The target was the tetracycline repressor protein TetR from Alphaproteobacteria: MSSGRLIGRPQKGSRSISREHILSTALPLLNEQGLEAVSFRRLADALNVTAMAIKYHVGSHRSLIAALIRTAFEGTLTHIEGNTPEERLRHILSTYCTRALENANVVRCILNDPSLMSGEVVTVTEEIRKNTRMLNDGDEQDVLLNLLVDYTHGFVFSAVAAPSNHGLTLDDYLRSVDWVLKAGQSAQVSN

The starting design was a minibinder of 90 residues: MRPFDWLFEYLRERVGGKSEEELDRLERTFFDLADAVEEGDKEKVKKKLDEALEAFQDFVQKNPDLTKDEILLIGAAIASVMRNYREKMQ

Modelled complex:
């Protein structure tokens, strides 16, 4: 007989933790230290539990990253304000850009593997599309949608690269968005 | 000519030799990323995007006189490459 289990001896890291506690710990680590900081081993060490306890709550590492993406953008659509598609777009994009700036390494994960995009990010994109399609020409080829999304990601990359002494602000982002939305209205009229 | 050659020609004149090493790395990593996207190799794209973003940050930090518009132009170029990747992987 090789070895038996000791009856009554607790396993290290067997205390109860929640999926929410894992995600709230992992998201700051991802954002501050990058994808390698959120391996199951690193999370287990940070939470003083076993890697198996992490896997039990989140499943695969891929599932963990997908959950972090959802957590980062959860609530983006909760308080959409505006009487026009342009005003609603401005509000959604302001909130999305703010969340993306707080979570730039989550944005990198989405861009590196778009199949991780699910849940709230897909819903945010569809709400943006709904409003770009309410403009006069219907945005049938998603030209305005793609411009706004690409500019937002480019702005996030630029703001991360440019520390505060270069002065990239949310106000700078929104001025550009406002110009694009006005140009979109002019193009609709000339159709 | 490659897309965005005009950007790196502009940036080369803009920095006037002060950060040629950082600009050369940014240009190299940018086009390596574009090549990885053309190939559709997920692991290569992940590595090359990380390298391009690091080179971007280093270049900006070495050039405090760059304007907001110049910084945004580089960021937009990287985002454009990544939209091409997203479309290719559909």
């Amino acid at each position: 007989m090789s070895s038996g289990r000791l009856i009554g001896r607790p396993q290290k890291g067997s205390r109860s933790i929640s999926r929410e506690h894992i995600l709230s710990t992992a998201l700051p680590l991802l954002n501050e230290q990058g994808l390698e900081a959120v391996s199951f081993r690193r999370l287990a060490d940070a939470l003083n539990v076993t890697a198996m306890a992490i896997k039990y709550h989140v499943g695969s590492h891929r599932s963990l990253i997908a959950a972090l993406i959802r957590t980062a953008f959860e609530g983006t659509l909760t308080h959409i304000e505006g009487n026009t598609p342009e005003e609603r777009l401005r509000h959604i994009l302001s909130t999305y850009c703010t969340r993306a700036l707080e979570n730039a390494n989550v944005v990198r994960c989405i861009l590196n593997d778009p199949s991780l995009m699910s849940g709230e990010v897909v819903t945010v994109t569809e709400e943006i599309r709904k409003n770009t399609r309410m403009l006069n020409d219907g945005d049938e080829q998603d030209v305005l949608l793609n411009l706004l999304v690409d500019y937002t990601h480019g702005f996030v990359f630029s703001a991360v690269a440019a520390p505060s002494n270069h002065g990239l602000t949310l106000d700078d982002y929104l001025r550009s968005v406002d110009w694009v939305l006005k140009a979109g209205q002019s193009a609709q009229v000339s159709n | 000519m490659r897309p965005f050659d005009w950007l790196f020609e502009y940036l080369r004149e803009r920095v006037g030799g002060k950060s040629e090493e950082e600009l050369d790395r940014l240009e190299r990593t940018f086009f390596d990323l574009a090549d990885a996207v053309e190939e559709g190799d997920k692991e290569k794209v992940k590595k090359k995007l990380d390298e391009a973003l690091e080179a971007f940050q280093d270049f900006v930090q070495k050039n405090p006189d760059l304007t907001k518009d110049e910084i945004l132009l580089i960021g937009a170029a990287i985002a454009s490459v990544m939209r091409n990747y997203r479309e290719k992987m559909q």

The site on TetR comprised the segment from Arg108 to Pro114, a helical face from Asn146 to Ala161, and the following loop through to Asp172. Binder helices 3 and 4 lay across it, placing nonpolar side chains around target Phe157 and forming salt bridges to target Arg108, Asp113, Asp150 and Asp172. All structures and binding effects here were computed, not measured, and may be mistaken.

The first design combined p.Phe56Tyr, p.Gln57His and p.Arg83Leu, and its predicted binding dropped sharply. In the starting design, Phe56 and Gln57 of helix 3 met target Ala161, with Phe56 also against target Phe157 and Ser158, while Arg83 of helix 4 paired with target Asp150. Leucine cannot offer that carboxylate a polar partner, which may have mattered. However, the mutant could not be placed reliably on TetR, and no single mutation could be blamed.

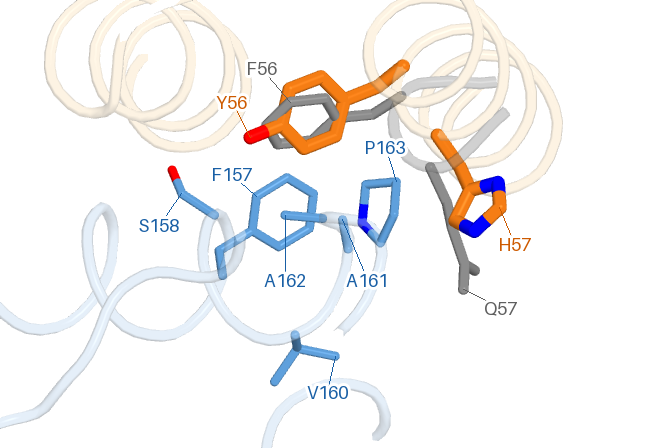
The mutations p.Phe56Tyr and p.Gln57His near target Phe157, Ser158 and Ala161, with old side chains in gray, new ones in orange and target residues in blue. Dashes in these pictures mark polar contacts in a single prediction; the discussion ignores those that don't recur across predictions.

With p.Val60Trp, the binder was predicted to be far looser than the starting design. Val60 of helix 3 had touched target His166. Tryptophan spread over target Ser158, Ala161, Ala162, Pro163, His166 and Leu168, while binder Ile71 lost its own contact with His166. The bulky indole may have crowded the target loop, so that touching more residues did not mean fitting better.

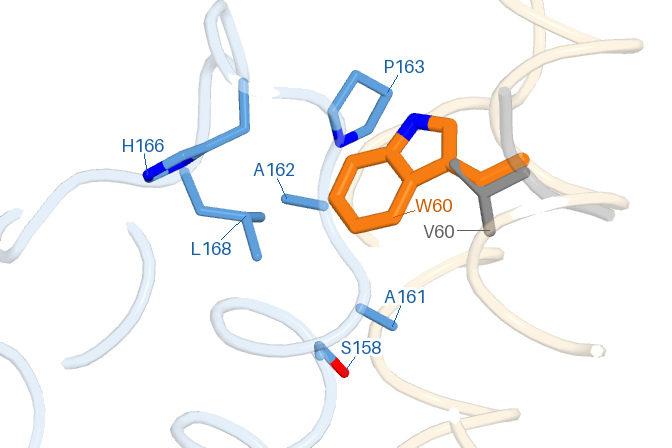
The mutation p.Val60Trp with target Ser158, Pro163, His166 and Leu168.

If p.Leu53Met, p.Phe56Ile and p.Val60Leu were made together, the starting design was expected to remain the better binder. Along helix 3, Met53 exchanged target Arg108 and Phe157 for Leu111 and Ala161, Ile56 kept only target Ala161, and Leu60 moved from target His166 to Ala162. Two side chains thus left the ring of Phe157, a plausible cost, although the mutations were not separated.

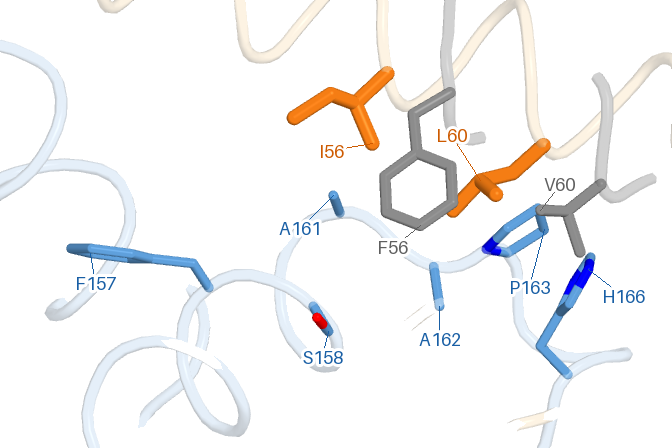
The mutations p.Val60Leu and p.Phe56Ile with target Phe157, Ala161, Ala162 and His166.

Given p.Ala76Val, predicted binding rose. Ala76 of helix 4 had only grazed target Gly154, whereas valine rested against both Gly154 and Tyr151. Glycine leaves a hollow on a helix surface, and the added methyl groups probably helped to fill it. Binder Val60 and Ile71 lost contact with target His166, and binder Lys68 lost its hydrogen bond to the backbone of target Gly167, yet this became the best design so far.

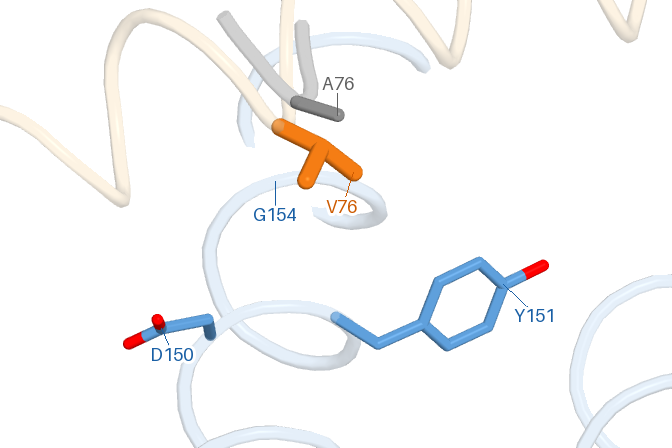
The mutation p.Ala76Val with target Asp150, Tyr151 and Gly154.

A design adding p.Leu49Lys, p.Asp50Glu and p.Pro64Asp was modelled as much looser than the best design so far. On helix 3, Leu49 had lightly touched target Arg108, Leu111 and Asn112, and Asp50 had formed a salt bridge with Arg108. Pro64, in a binder loop, had brushed target His166. No dependable complex emerged, so repulsion between the new lysine and Arg108 remained only one possible cause.

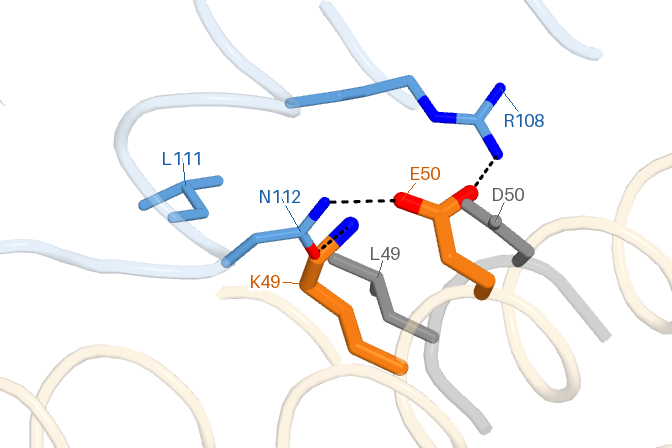
The mutations p.Leu49Lys and p.Asp50Glu with target Arg108, Leu111 and Asn112.

If p.Phe56Met, p.Leu72Tyr and p.Ala79Trp were introduced, the best design so far was expected to stay far ahead. Binder Phe56 had lain against target Phe157. On helix 4, Leu72 had met target Phe155, Ser158 and Leu168, and Ala79 had met target His153. Two large rings may not have fitted between these closely apposed helices, but the mutant's placement was too uncertain to show this.

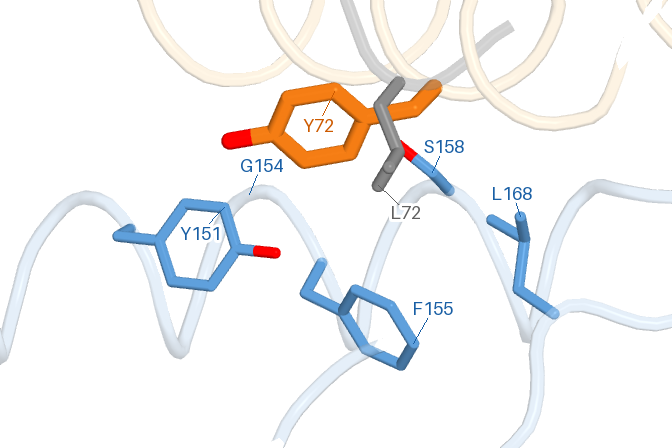
The mutation p.Leu72Tyr with target Tyr151, Phe155, Ser158 and Leu168.

Predicted binding dropped with p.Leu53Tyr. The leucine on helix 3 had spanned target Arg108 and Phe157, while tyrosine kept Phe157 but exchanged Arg108 for target Val160. Binder Val60 also gained a contact with target Ala162, and binder Lys68 came near the like charge of target Arg175. Methionine at position 53 had also lost Arg108, suggesting that leucine had the more suitable shape for linking these two parts of the site.

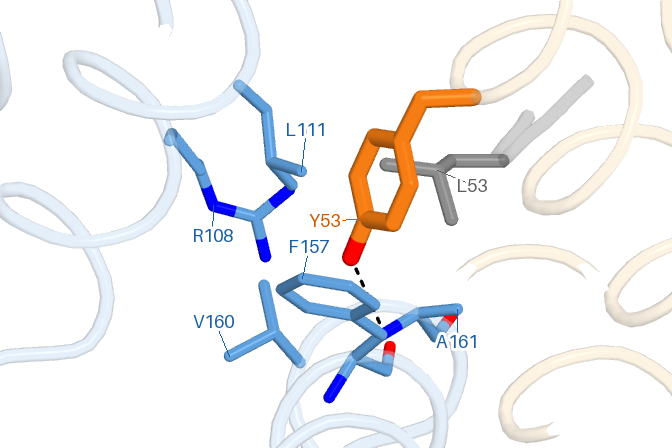
The mutation p.Leu53Tyr with target Arg108, Phe157 and Val160.

With p.Leu72Ile, the binder was predicted to be tighter than the best design so far. This helix 4 residue kept target Phe155 and Leu168 and exchanged Ser158 for Tyr151. Elsewhere, binder Lys68 regained its hydrogen bond to target Gly167, binder Ile71 returned to target His166, and binder Tyr85 reached target Asn112. Since leucine and isoleucine are isomers, the gain probably came from shape, with the branch moved closer to the backbone. The mutation was carried forward alongside Val76.

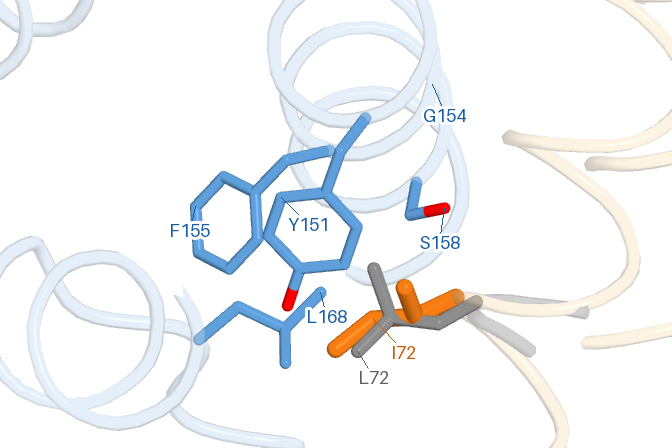
The mutation p.Leu72Ile with target Tyr151, Phe155, Ser158 and Leu168.

If p.Leu49Phe, p.Gln61His and p.Arg83His were added, the best design so far was expected to be outperformed. On helix 3, Phe49 turned glancing contacts into packing against target Arg108, Leu111, Asn112 and Phe157. Binder His61, where glutamine had lacked a steady partner, hydrogen-bonded to the backbone of target Ala161 and touched target Pro163. On helix 4, His83 stayed against target Asn146 and Asp150, with a hydrogen bond replacing the salt bridge.

Binder Lys68, Ile71 and Ile78 lost their links to target Gly167, His166 and Phe157, respectively. The new contacts apparently outweighed these losses, although no one mutation could be credited. All three were kept.

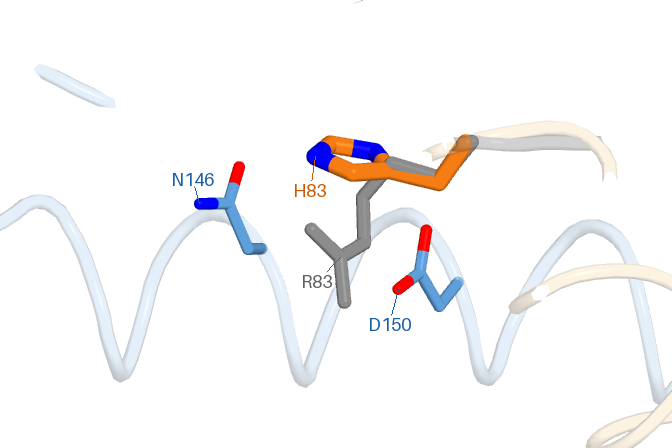
The mutation p.Arg83His with target Asn146 and Asp150.

Given p.Lys46Ser, predicted binding stayed about level. Lys46 of helix 3 had leaned on target Asn112, which the shorter serine scarcely reached. That contact therefore seemed to contribute little, and the lysine remained.

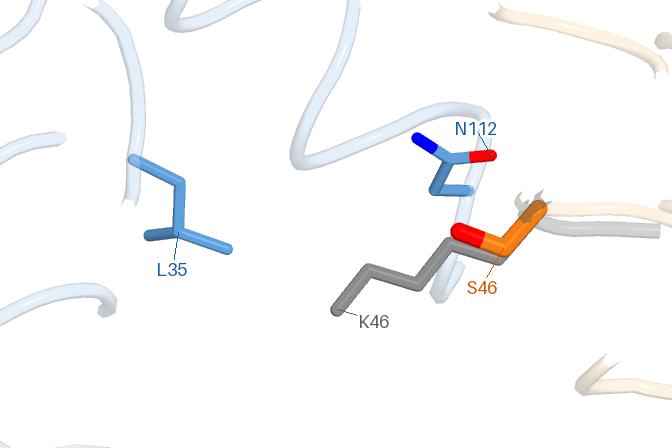
The mutation p.Lys46Ser with target Leu35 and Asn112.

The design carrying p.Phe49Ile, p.Asp50Leu and p.Gly75Gln was computed to be far looser than the best design so far. It removed the binder ring that had met target Leu111 and Phe157, and the charge that had paired with target Arg108. It also put a side chain on helix 4 where glycine had skimmed target Gly154, Phe157 and Ser158, perhaps with little room to spare. Without a trustworthy model of the complex, these possible costs could not be distinguished.

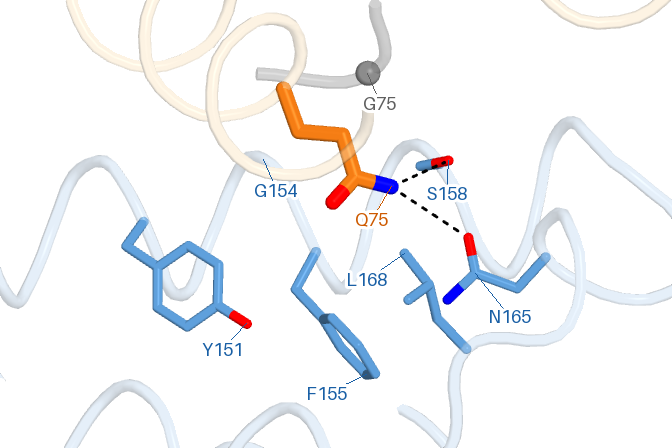
The mutation p.Gly75Gln with target Gly154, Phe155 and Ser158.

If p.Lys42Pro, p.Lys46Ser and p.Phe56His were made in helix 3, the best design so far was expected to be roughly matched. Pro42 gave up the salt bridge to target Asp113, and His56 lost target Phe157 while keeping Ser158 and Ala161. Binder Ser46 now hydrogen-bonded to target Asn112. The changes may have offset one another or each been small, and none was adopted.

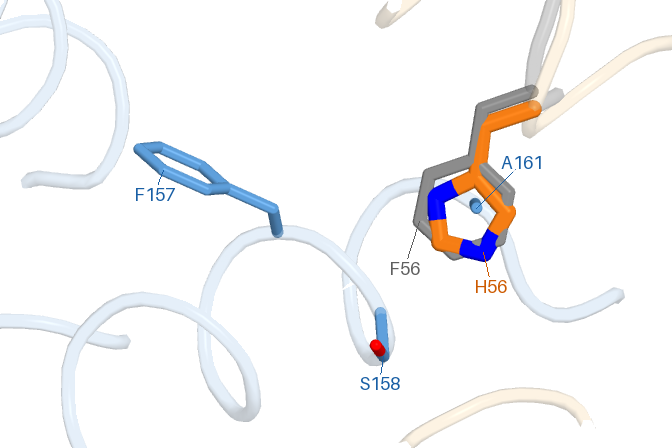
The mutation p.Phe56His with target Phe157, Ser158 and Ala161.

With p.Glu13Lys, p.Val15Thr and p.Phe56His, predicted binding held about level. Positions 13 and 15, on binder helix 1, had no lasting contact with TetR before or after. Binder His56 again touched only target Ser158 and Ala161, and binder Lys68 recovered its hydrogen bond to target Gly167. That bond had been both lost and gained in improved designs, so it was probably not decisive.

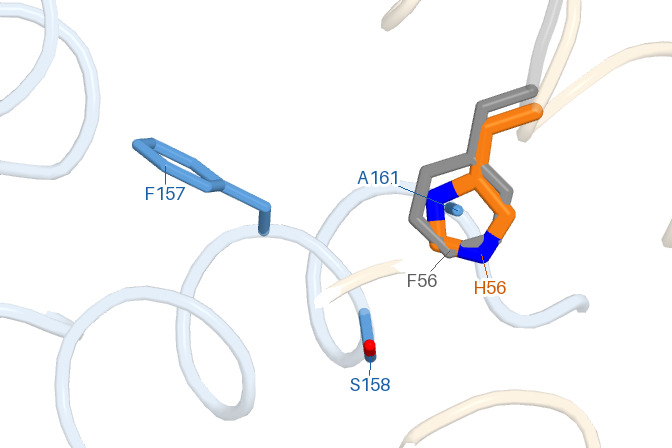
Target Phe157, Ser158 and Ala161 around the mutation p.Phe56His.

A design with p.Phe56His, p.Asn63Ser and p.His83Arg was predicted to be on par with the best design so far. In the binder, His56 behaved as before, and loop position 63 had no steady target partner in either form. Arg83 restored the salt bridge to target Asp150, which binder Ala79 now also touched, and the bond from binder Lys68 to target Gly167 returned. Either arginine or histidine thus seemed an adequate partner for Asp150, and the best design so far was unchanged.

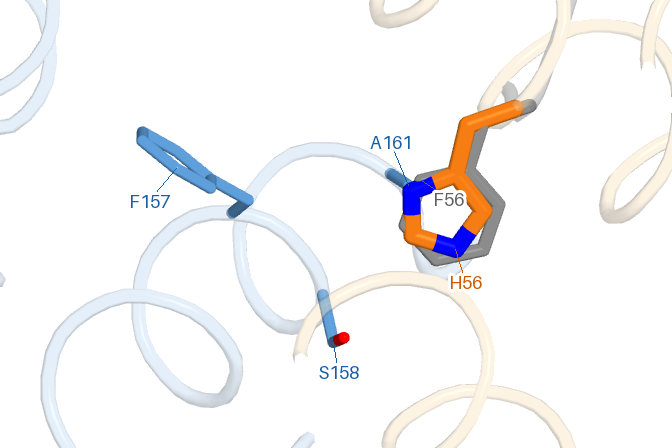
The mutation p.Phe56His beside target Phe157, Ser158 and Ala161.

If p.Phe56His was made alone, the best design so far was expected to be about equalled. Histidine kept target Ser158 and Ala161 and lost Phe157, with no compensating contact elsewhere. The link from position 56 to Phe157 therefore appeared dispensable, perhaps because binder Phe49 and Leu53 still covered that ring. Phenylalanine was retained.

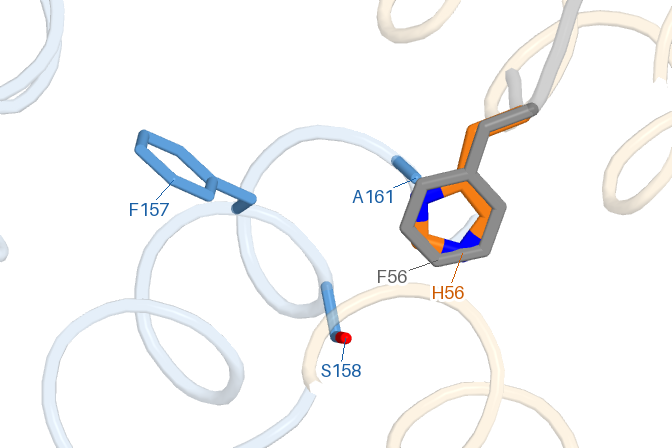
A close view of p.Phe56His and target Phe157, Ser158 and Ala161.

Given p.Met82Ala, predicted binding dropped. Both residues at this helix 4 position touched target Leu111, so the contacts alone did not explain the result. The longer methionine probably buried more nonpolar surface, and it was kept.

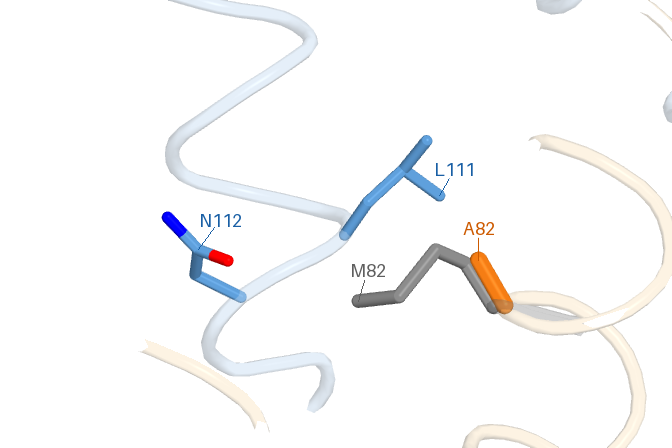
The mutation p.Met82Ala with target Leu111 and Asn112.

With p.Glu9Lys, the binder was modelled as comparable to the best design so far. Neither side chain at this helix 1 position engaged TetR steadily, which probably explained why reversing the charge mattered so little. The mutation was not retained.

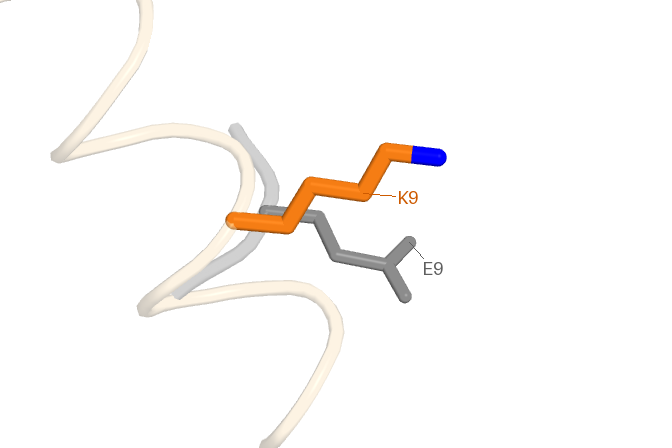
The mutation p.Glu9Lys, with no target residue near enough to be drawn.

The best design overall carried p.Leu49Phe, p.Gln61His, p.Leu72Ile, p.Ala76Val and p.Arg83His. Its interface was modelled with confidence, and it was predicted to bind far better than the starting design.

Its sequence was: MRPFDWLFEYLRERVGGKSEEELDRLERTFFDLADAVEEGDKEKVKKKFDEALEAFQDFVHKNPDLTKDEIILIGVAIASVMHNYREKMQ

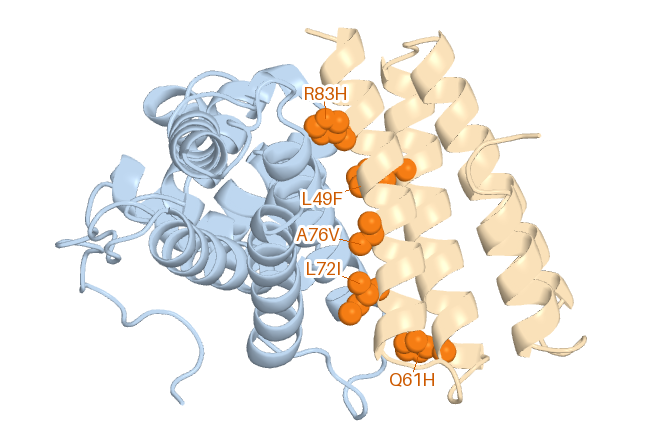
The final complex, with the target in pale blue, the binder in pale orange and side chains that differ from the start as orange spheres.

For this target, the predictions favored closely fitted nonpolar side chains on two binder helices. On helix 4, the clearest gains came from the branched Ile72 and Val76, which together met target Tyr151, Gly154, Phe155 and Leu168, while Met82 was preferred to alanine against target Leu111. On helix 3, the favored arrangement had Phe49 and Leu53 spanning target Arg108 and Phe157. Polar contacts bordered this core: binder Asp50 with target Arg108, binder His61 with the backbone of target Ala161, binder Lys68 with target Asp172, and histidine or arginine at binder position 83 with target Asp150. The separate contributions of these pairs and of Phe49 were not established.

The predictions tolerated serine at binder position 46, histidine at 56 and the changes tried on helix 1. They argued against tryptophan at 60, tyrosine at 53 and alanine at 82. More tentatively, because the evidence came from combined mutations, they disfavored large side chains at 72, 75 and 79, a positive charge beside target Arg108, and nonpolar replacements for the partners of target Arg108 and Asp150 at binder positions 50 and 83.